Designing a nanobody against the quinol monooxygenase YgiN

A surface that mixes oily and polar side chains poses a problem for any binder. Covering the oily ones releases water favorably, but covering the polar ones costs hydrogen bonds that the binder has to replace. Our site, on the quinol monooxygenase YgiN from Alphaproteobacteria, is such a surface. It is mostly helical, with some strand and loop, and its leucines and phenylalanines lie among aspartates, threonines and a histidine.

The target sequence is: MYAVCVKFEIAAGQMAAFLPLVRTNAAASVRDEVGCHRFDVLTDATKPGQVFLYELYDDCAAFDVHLTTPHFHVFDDATNAMIVGKHLDLWDTVTP

The starting nanobody is: EVQLVESGGGLVQPGGSLRLSCAASGRTFGLIYMAWFRQAPGQEREFVAGIFVITGRTLYADSVRGRFTNSRDNSKNTLYLQMNSLRAEDTAVYYCAAVDYIPYPLVYRASGLDYWGQGTLVTVSS

A model of the two together, with the target as the first chain:
């Protein structure tokens, strides 16, 4: 499996608008993408303005497909102005 | 908002090699997919090679597979096309293209790309 870890830093005052959008993208990814097996949205009260995503895909090709979906495009277009930091960490091997 | 500039074209003999470069500038951090297309006189632009920016995964047209290598240097925002074993039918203007969103079926089609360079001429002739 292919793991994708994303850390977002969200602009002040934008978290309430951001969270429904990322949760909608997460649900659509698991529901509509045969190659997406998991999409967790993590928050922590001690880390205000931070959102962490844990995503599992069949392989890197399945993640490329995710980036070409309409639900990802809607999410990306709606949220890009809310994001002040983004870090992506990709893992090609997952040992349960 | 994204500017693409190709370089490295020229005249080369059959069997020879060239390396094309595409320098990207502007709002490049949102790009998902970059590609090389080529256009011979009287022909439509045809897909040559593509790269998914985040994973580095590459796609090739059947006509160039095994001869051309598509790669990207993220630190320089530069896409490269190493062309080996060149043939007369590879003669064309080569275009770099990029996009920040593309439906997957369009990754092989010029209509799926939004940003285009002005092209660089490759001539393969003895």

Every effect described here comes from a model's rating of a predicted complex, so structures and outcomes alike are computed, not measured. Residues are numbered sequentially along each chain, without an antibody numbering scheme. In each round, a script makes one or more substitutions in the best design so far, called the parent, and the variant is compared with it.

At the outset, all three of the binder's CDR loops meet the target. In CDR1, Ile32 rests on target Leu67. In CDR2, Phe52, Ile54, Thr55 and Arg57 cover the target's helical stretch from Cys60 to Leu67 and reach its strand residue Leu88. In CDR3, Tyr101 and Tyr104 lie around target Thr68.

Round 1 makes Arg57Tyr in CDR2, and predicted affinity decreases sharply. In the parent, the arginine lies against target Cys60 and Ala61 and forms a salt bridge with target Asp64. With tyrosine there, the model finds no reliable binding arrangement. A phenol ring can cover surface, but it has neither the charge nor the shape of the guanidinium group, which probably leaves the aspartate without a suitable partner. The starting design remains the parent.

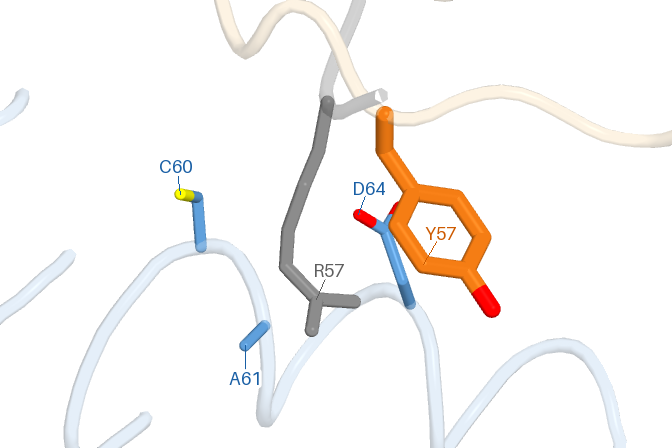
Arg57Tyr beside target Cys60, Ala61 and Asp64, with the old side chain in gray, the new one in orange and the target's residues in blue. Here and below, any dashes link polar atoms that lie close in one sampled model; some don't hold up in repeat predictions, and the text doesn't count them.

In round 2, Phe52Leu + Ile102Leu greatly underperforms in silico. The parent's Phe52, in CDR2, packs against target Asp64, while Ile102, in CDR3, only grazes target Thr68. The variant cannot be placed with confidence. Both substitutions stay hydrophobic, so shape is the likelier issue: one replaces a flat ring and the other moves a branch point. This round cannot tell us which matters, and neither is kept.

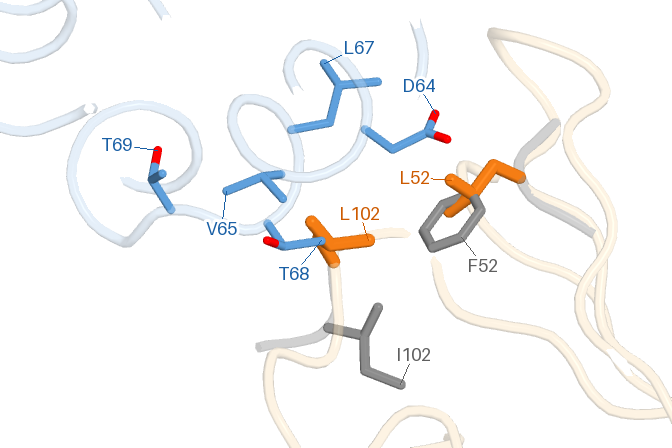
Phe52Leu + Ile102Leu, overlaid on the parent's pose, near target Asp64, Val65, Leu67, Thr68 and Thr69.

Phe52Val + Ile54Val, in round 3, is predicted to bind far worse. Before the change, Phe52 covers target Asp64 and Ile54 fits against target Leu67 and Leu88; afterward, no dependable complex emerges. Shortening two CDR2 side chains at once plausibly leaves gaps over the target, though the loss cannot be divided between them. The parent stands.

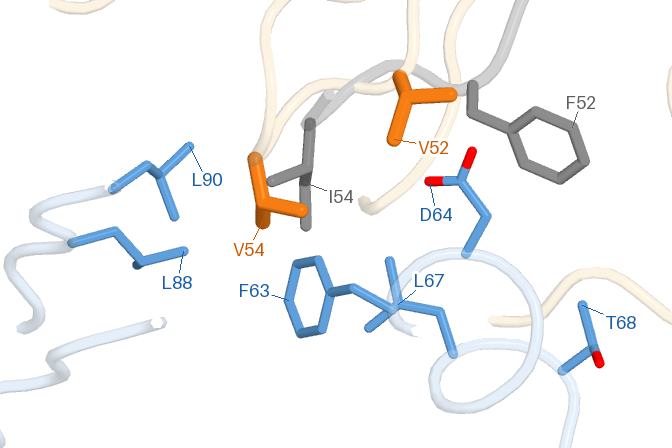
Phe52Val + Ile54Val near target Phe63, Asp64, Leu67, Thr68, Leu88 and Leu90.

Round 4 tries Asp100Ser in CDR3, and predicted affinity is essentially unchanged. Neither the aspartate nor the serine holds a steady contact with the target, so removing the negative charge makes or breaks nothing visible at the interface. The substitution is not adopted.

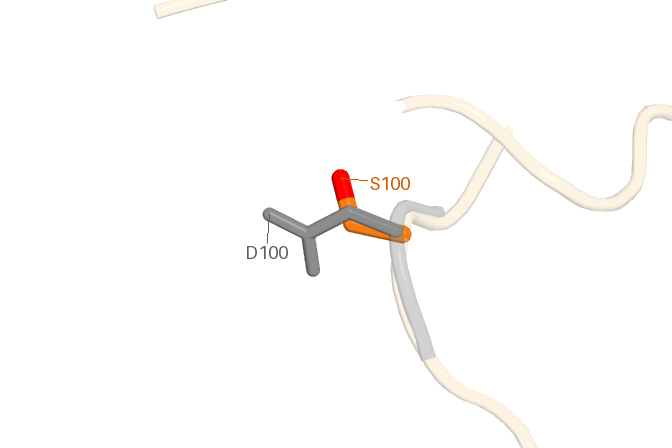
Asp100Ser, with no target residue close enough to be drawn.

Tyr104Phe, the CDR3 substitution of round 5, is expected to reduce affinity. The tyrosine packs against target Val65 and Thr68, whereas phenylalanine retains only Thr68. The two differ by a hydroxyl group, and no hydrogen bond from that group to the target is seen. It may instead extend the side chain's reach or help orient the ring toward Val65. Tyrosine stays.

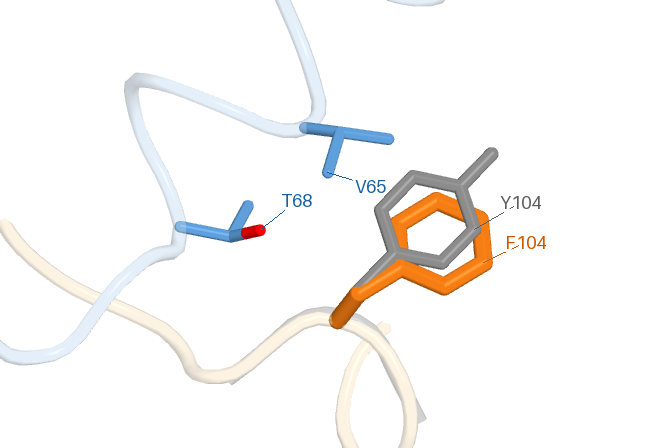
Tyr104Phe beside target Val65 and Thr68.

In round 6, Phe29Arg + Val107Leu outperforms the parent in silico. Neither position 29 in CDR1 nor position 107 in CDR3 touches the target steadily, before or after, and the binder's Tyr104 even loses its packing against target Thr68. The contacts therefore do not explain the gain, and we cannot assign it to either substitution. Both are carried forward in the new parent.

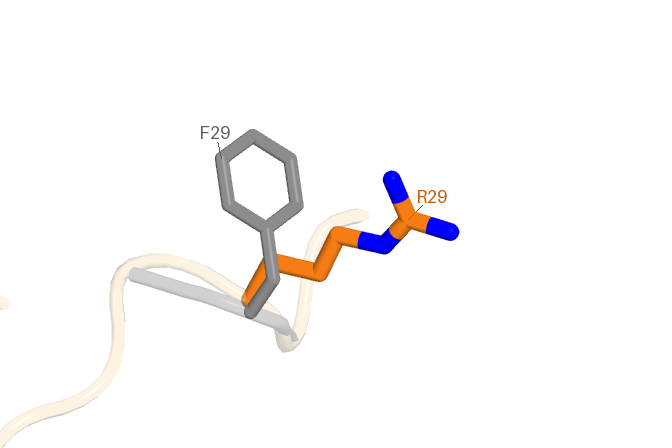
Phe29Arg, with no target residue near enough to appear.

Round 7 combines Asp100Ser + Tyr108Arg in CDR3, and the pair is predicted to improve binding. Position 100, previously out of contact, now brushes target His73, while position 108 stays clear of the target. The larger rearrangement is in CDR2. Phe52 gains packing against target Leu67 and Thr68, and Ile54 trades target Leu88 for Phe72. Thr55 gives up its contact with target Cys60 and its hydrogen bond to target Asp64.

The binder appears to settle differently, with Phe52 covering more of the helix. Asp100Ser alone made no difference in round 4, but that was in another parent, so we cannot credit Arg108 alone. This variant becomes the parent.

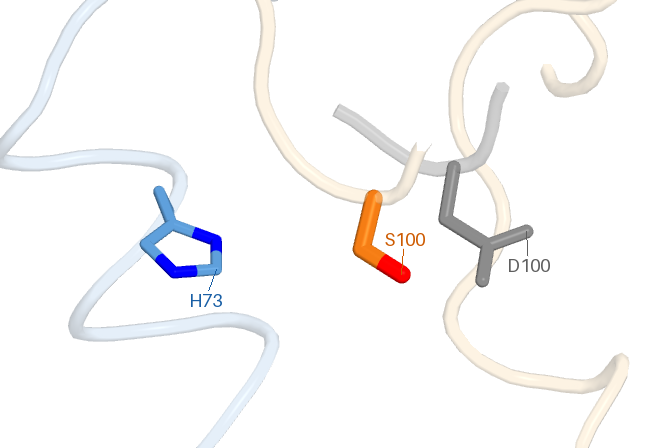
Asp100Ser beside target His73.

With Phe52Asp + Tyr101Phe in round 8, predicted affinity decreases steeply. In the parent, Phe52 spans target Asp64, Leu67 and Thr68, and Tyr101 of CDR3 lies against target Pro70 and His73. The model gives the variant no trustworthy placement. Aspartate removes the ring and brings a negative charge near the target's Asp64, which seems the harsher change, but the missing hydroxyl at 101 may contribute. Both substitutions are dropped.

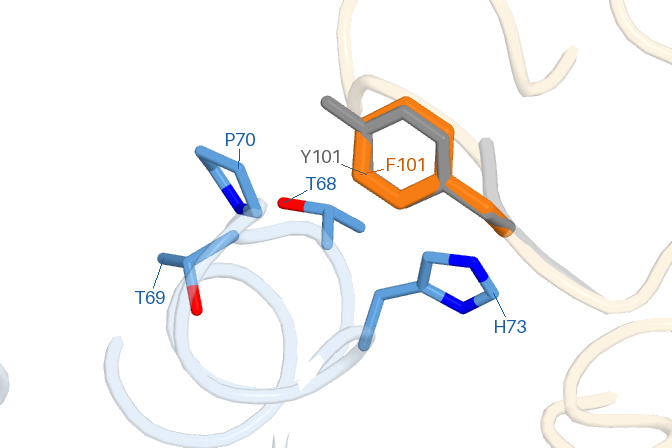
Tyr101Phe, overlaid on the parent's pose, near target Thr68, Thr69, Pro70 and His73.

Round 9 makes Phe52Gln + Arg57Asn, which is predicted to impair binding severely. The parent approaches target Asp64 with both residues: Phe52 packs against it, and Arg57 forms the salt bridge while also touching target Cys60. No convincing complex is found with the two amides. They can donate hydrogen bonds, but presumably cannot replace a broad nonpolar face and a long charged side chain. The parent is retained.

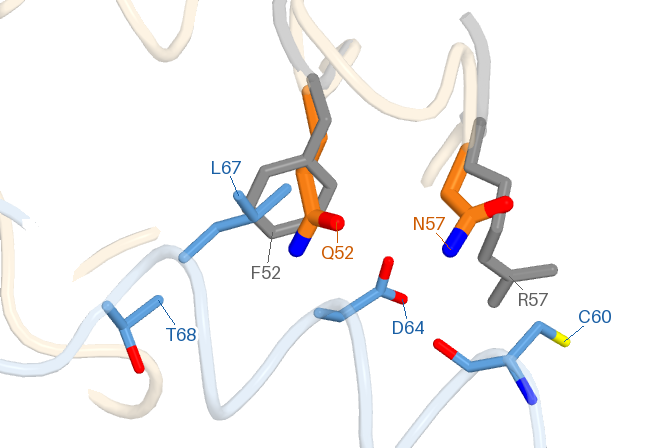
Phe52Gln + Arg57Asn, overlaid on the parent's pose, near target Cys60, Asp64, Leu67 and Thr68.

Pro105Glu, made in CDR3 in round 10, is expected to enhance affinity. Neither proline nor glutamate has a lasting target contact here, so the cause is not a visible new interaction at this position. Proline restricts the backbone, and replacing it may let the loop sit more comfortably, although the added charge could also matter. Glu105 is carried forward in the new parent.

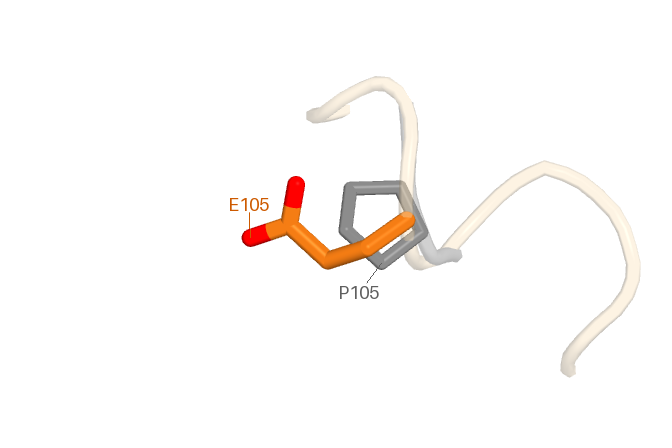
Pro105Glu, with no target residue within drawing range.

In round 11, Met34Glu in CDR1 performs about the same as the parent in silico. Both side chains stay out of steady contact with the target, which fits the lack of effect. An unchanged interface prediction says little about how well the nanobody itself would fold with the extra charge. Methionine is kept.

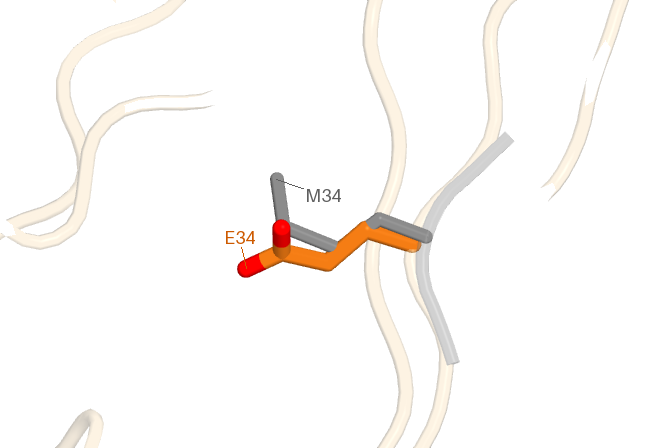
Met34Glu, with no target residue close enough to be shown.

Round 12 tests Pro103Gly in CDR3, and the variant is predicted to bind much worse. Proline and glycine both make only glancing contact with target Thr68, so contacts do not account for the drop. A reasonable inference is that the proline braces the loop between the binder's Tyr101 and Tyr104, while glycine allows it too many conformations. Pro103 stays. Comparison with round 10 shows that two prolines in one loop need separate judgments.

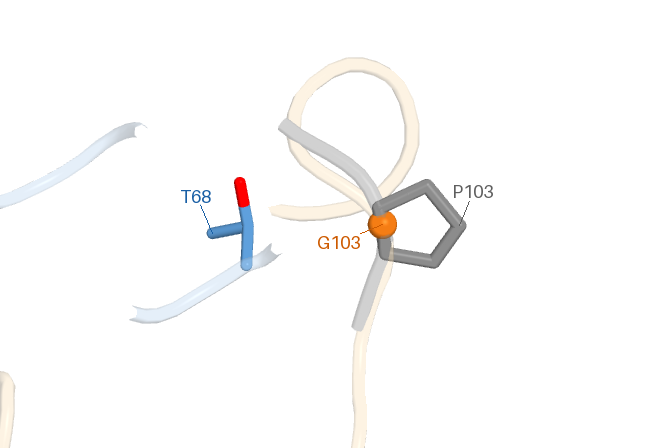
Pro103Gly beside target Thr68.

Gly30Ser + Thr55Asp, in round 13, underperforms by a wide margin in silico. The parent's Gly30, in CDR1, lightly touches target Asp76 and Asn80, and its Thr55, in CDR2, now packs against target Phe63 and Leu90. The variant has no well-defined bound position. A carboxylate would be costly to bury against those hydrophobic residues, and serine could crowd the target or disturb a turn that needs glycine. Either might be responsible, and both are discarded.

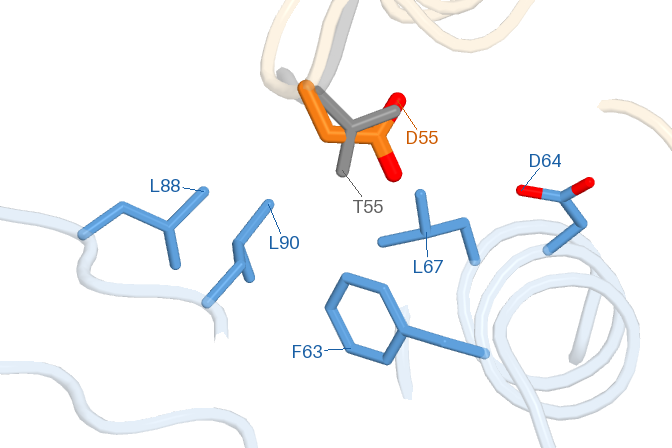
Thr55Asp, overlaid on the parent's pose, near target Phe63, Asp64, Leu67, Leu88 and Leu90.

Round 14 brings Phe52Tyr + Ile54Met, and predicted affinity decreases greatly. In the parent, Phe52 lies across target Asp64, Leu67 and Thr68, and Ile54 meets target Phe72. The model cannot settle on a complex for the variant. Tyrosine's hydroxyl may lack room or a partner, and flexible methionine may fit less snugly than branched isoleucine. Keeping one residue aromatic and the other hydrophobic is not enough in this pair, so the parent continues.

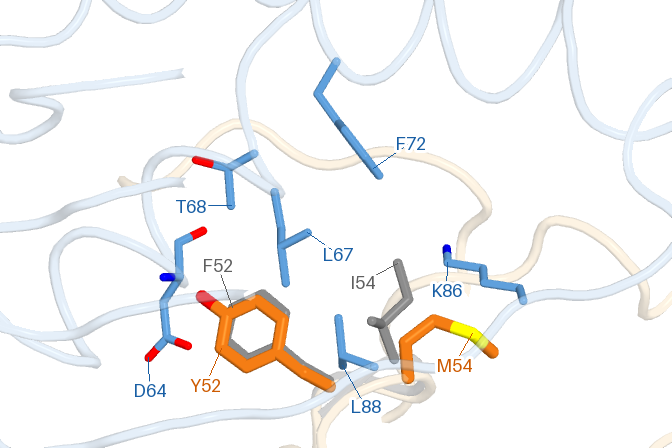
Phe52Tyr + Ile54Met, overlaid on the parent's pose, near target Asp64, Leu67, Thr68, Phe72, Lys86 and Leu88.

In round 15, Arg29Ile + Phe52Leu is expected to reduce affinity substantially. Arg29 had no steady contact when it was introduced, but in the present parent it hydrogen bonds to target Asn80 and to the backbone of target Asn80 and Ile83. Isoleucine, with no side-chain donors, keeps only the packing against Asn80. Leu52 holds on to target Asp64 but loses Leu67 and Thr68.

Elsewhere, the binder's Ile32 leaves target Phe72, and its Tyr104 exchanges packing on target Thr68 for packing on Asp64 and a backbone hydrogen bond to Thr68. Both substituted positions lose interactions, so this round alone cannot apportion the effect. Neither change is kept.

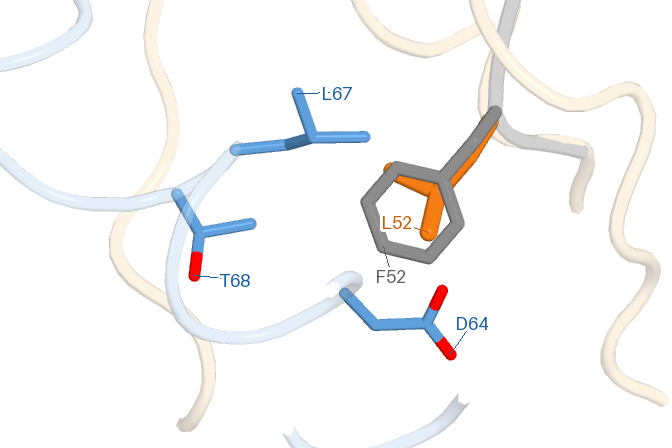
Phe52Leu beside target Asp64, Leu67 and Thr68.

Arg57Lys, in round 16, is predicted to impair binding heavily. The arginine packs against target Cys60 and Asp64 and forms a salt bridge with the latter, whereas the lysine variant yields no reliable complex. Positive charge is preserved, so charge alone does not satisfy the model. Together with the tyrosine and asparagine variants, this suggests a need for arginine's reach and its flat guanidinium group, which can offer a carboxylate paired hydrogen bonds. Arg57 remains.

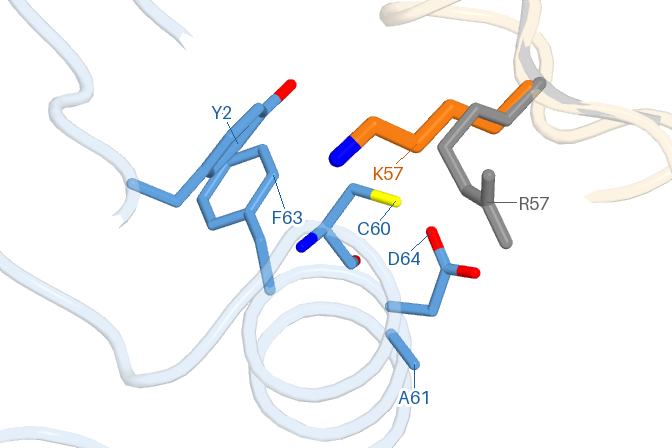
Arg57Lys, overlaid on the parent's pose, near target Cys60, Ala61, Phe63 and Asp64.

Round 17 makes Tyr104Thr + Leu107Ser in CDR3, and the result is predicted to bind far worse. The parent's Tyr104 covers target Val65 and Thr68, and Leu107 by now also rests on Thr68. With two small polar residues in their place, the binder cannot be positioned confidently. The loop probably loses much of its cover over this part of the helix, although the share of each substitution is unknown. The parent is unchanged.

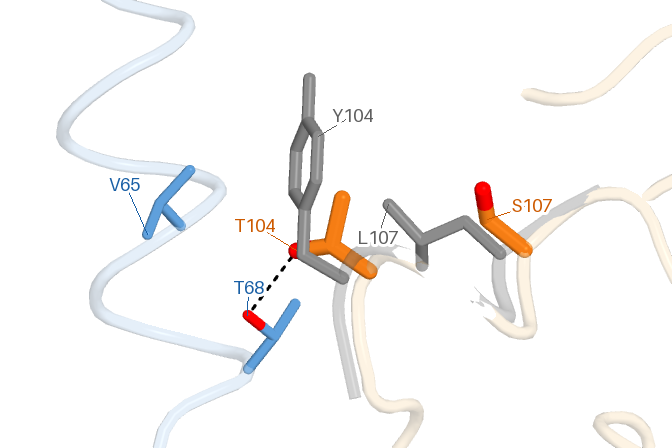
Tyr104Thr + Leu107Ser near target Val65 and Thr68.

With Phe52Ala + Ser100Leu in round 18, predicted affinity again decreases sharply. In the parent, Phe52 covers target Asp64, Leu67 and Thr68, and Ser100 takes part in a backbone hydrogen bond with target His73. No credible bound arrangement remains in the variant. Alanine would leave a hollow where the ring was, and the bulkier leucine might displace CDR3 from His73. The two effects cannot be separated, and the pair is set aside.

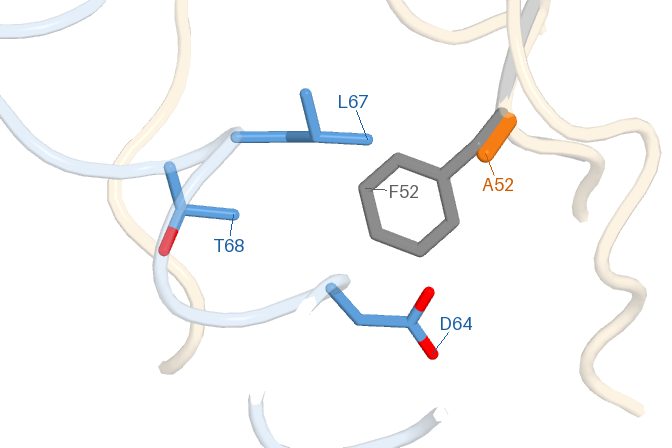
Phe52Ala, overlaid on the parent's pose, near target Asp64, Leu67 and Thr68.

Round 19 makes Phe52Leu by itself, and it strongly underperforms in silico. Leucine retains the contact with target Asp64 but not those with Leu67 and Thr68. As in round 15, the binder's Tyr104 shifts its packing from target Thr68 to Asp64 and gains a backbone hydrogen bond to Thr68, which does not make up the loss. This substitution is thus sufficient for a large predicted drop, probably because leucine cannot span the helix as the phenyl ring does. It also means that round 15 cannot tell us how much Arg29 contributes. Phe52 is retained.

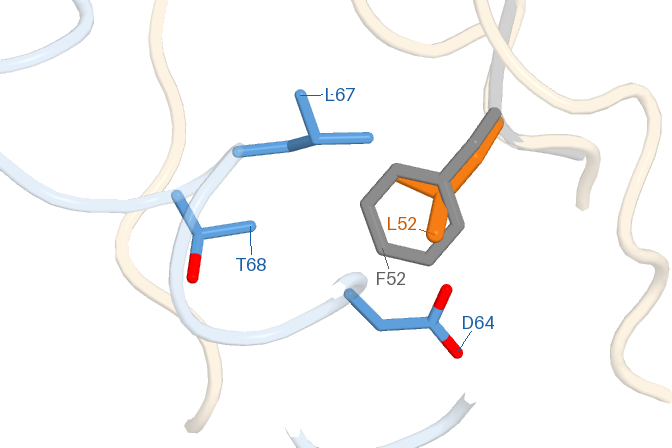
Phe52Leu as a single substitution, beside target Asp64, Leu67 and Thr68.

The best design overall is the one from round 10, carrying Phe29Arg + Asp100Ser + Pro105Glu + Val107Leu + Tyr108Arg. It is predicted to bind far better than the starting nanobody, and its interface is modelled with confidence. All five substitutions fall at positions that had no steady target contact when they were changed.

Its sequence is: EVQLVESGGGLVQPGGSLRLSCAASGRTRGLIYMAWFRQAPGQEREFVAGIFVITGRTLYADSVRGRFTNSRDNSKNTLYLQMNSLRAEDTAVYYCAAVSYIPYELLRRASGLDYWGQGTLVTVSS

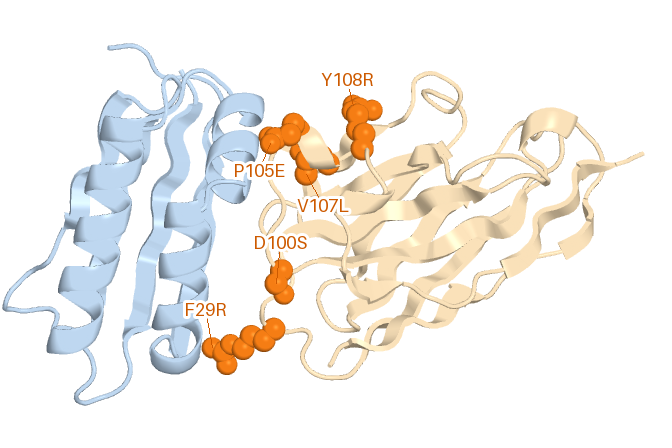
The whole final complex, with the target in pale blue, the binder in pale orange and the side chains that differ from the start as orange spheres.

What the predictions favor at this site is, first, a close fit to the target helix around Asp64, Leu67 and Thr68. Single substitutions give the firmest guidance on the binder: arginine at 57 to pair with target Asp64, phenylalanine at 52 to lie across the helix, tyrosine at 104 to reach target Val65 as well as Thr68, and proline at 103, probably to hold CDR3 in shape.

The other preferences rest on modelled contacts and combined substitutions, so they are less certain. Nonpolar surface suits binder Ile32 against target Leu67 and Phe72, Ile54 against Phe72, and Leu107 against Thr68. Uncharged Thr55 suits target Phe63 and Leu90, and the ring of Tyr101 suits target Pro70 and His73. On the polar side, binder Arg29 supplies hydrogen bonds to target Asn80 and the backbone of Ile83, while the small Ser100 sits close enough for a backbone hydrogen bond with target His73.

The predictions argue against shrinking the side chains that cover the helix, against placing carboxylates beside target Asp64 or its hydrophobic neighbors, and against assuming that a similar residue will do, since lysine at 57, leucine at 52 and phenylalanine at 104 all lower predicted affinity. They favor preserving that core and varying the loop positions around it, such as 105, where glutamate is preferred to proline without steadily touching the target.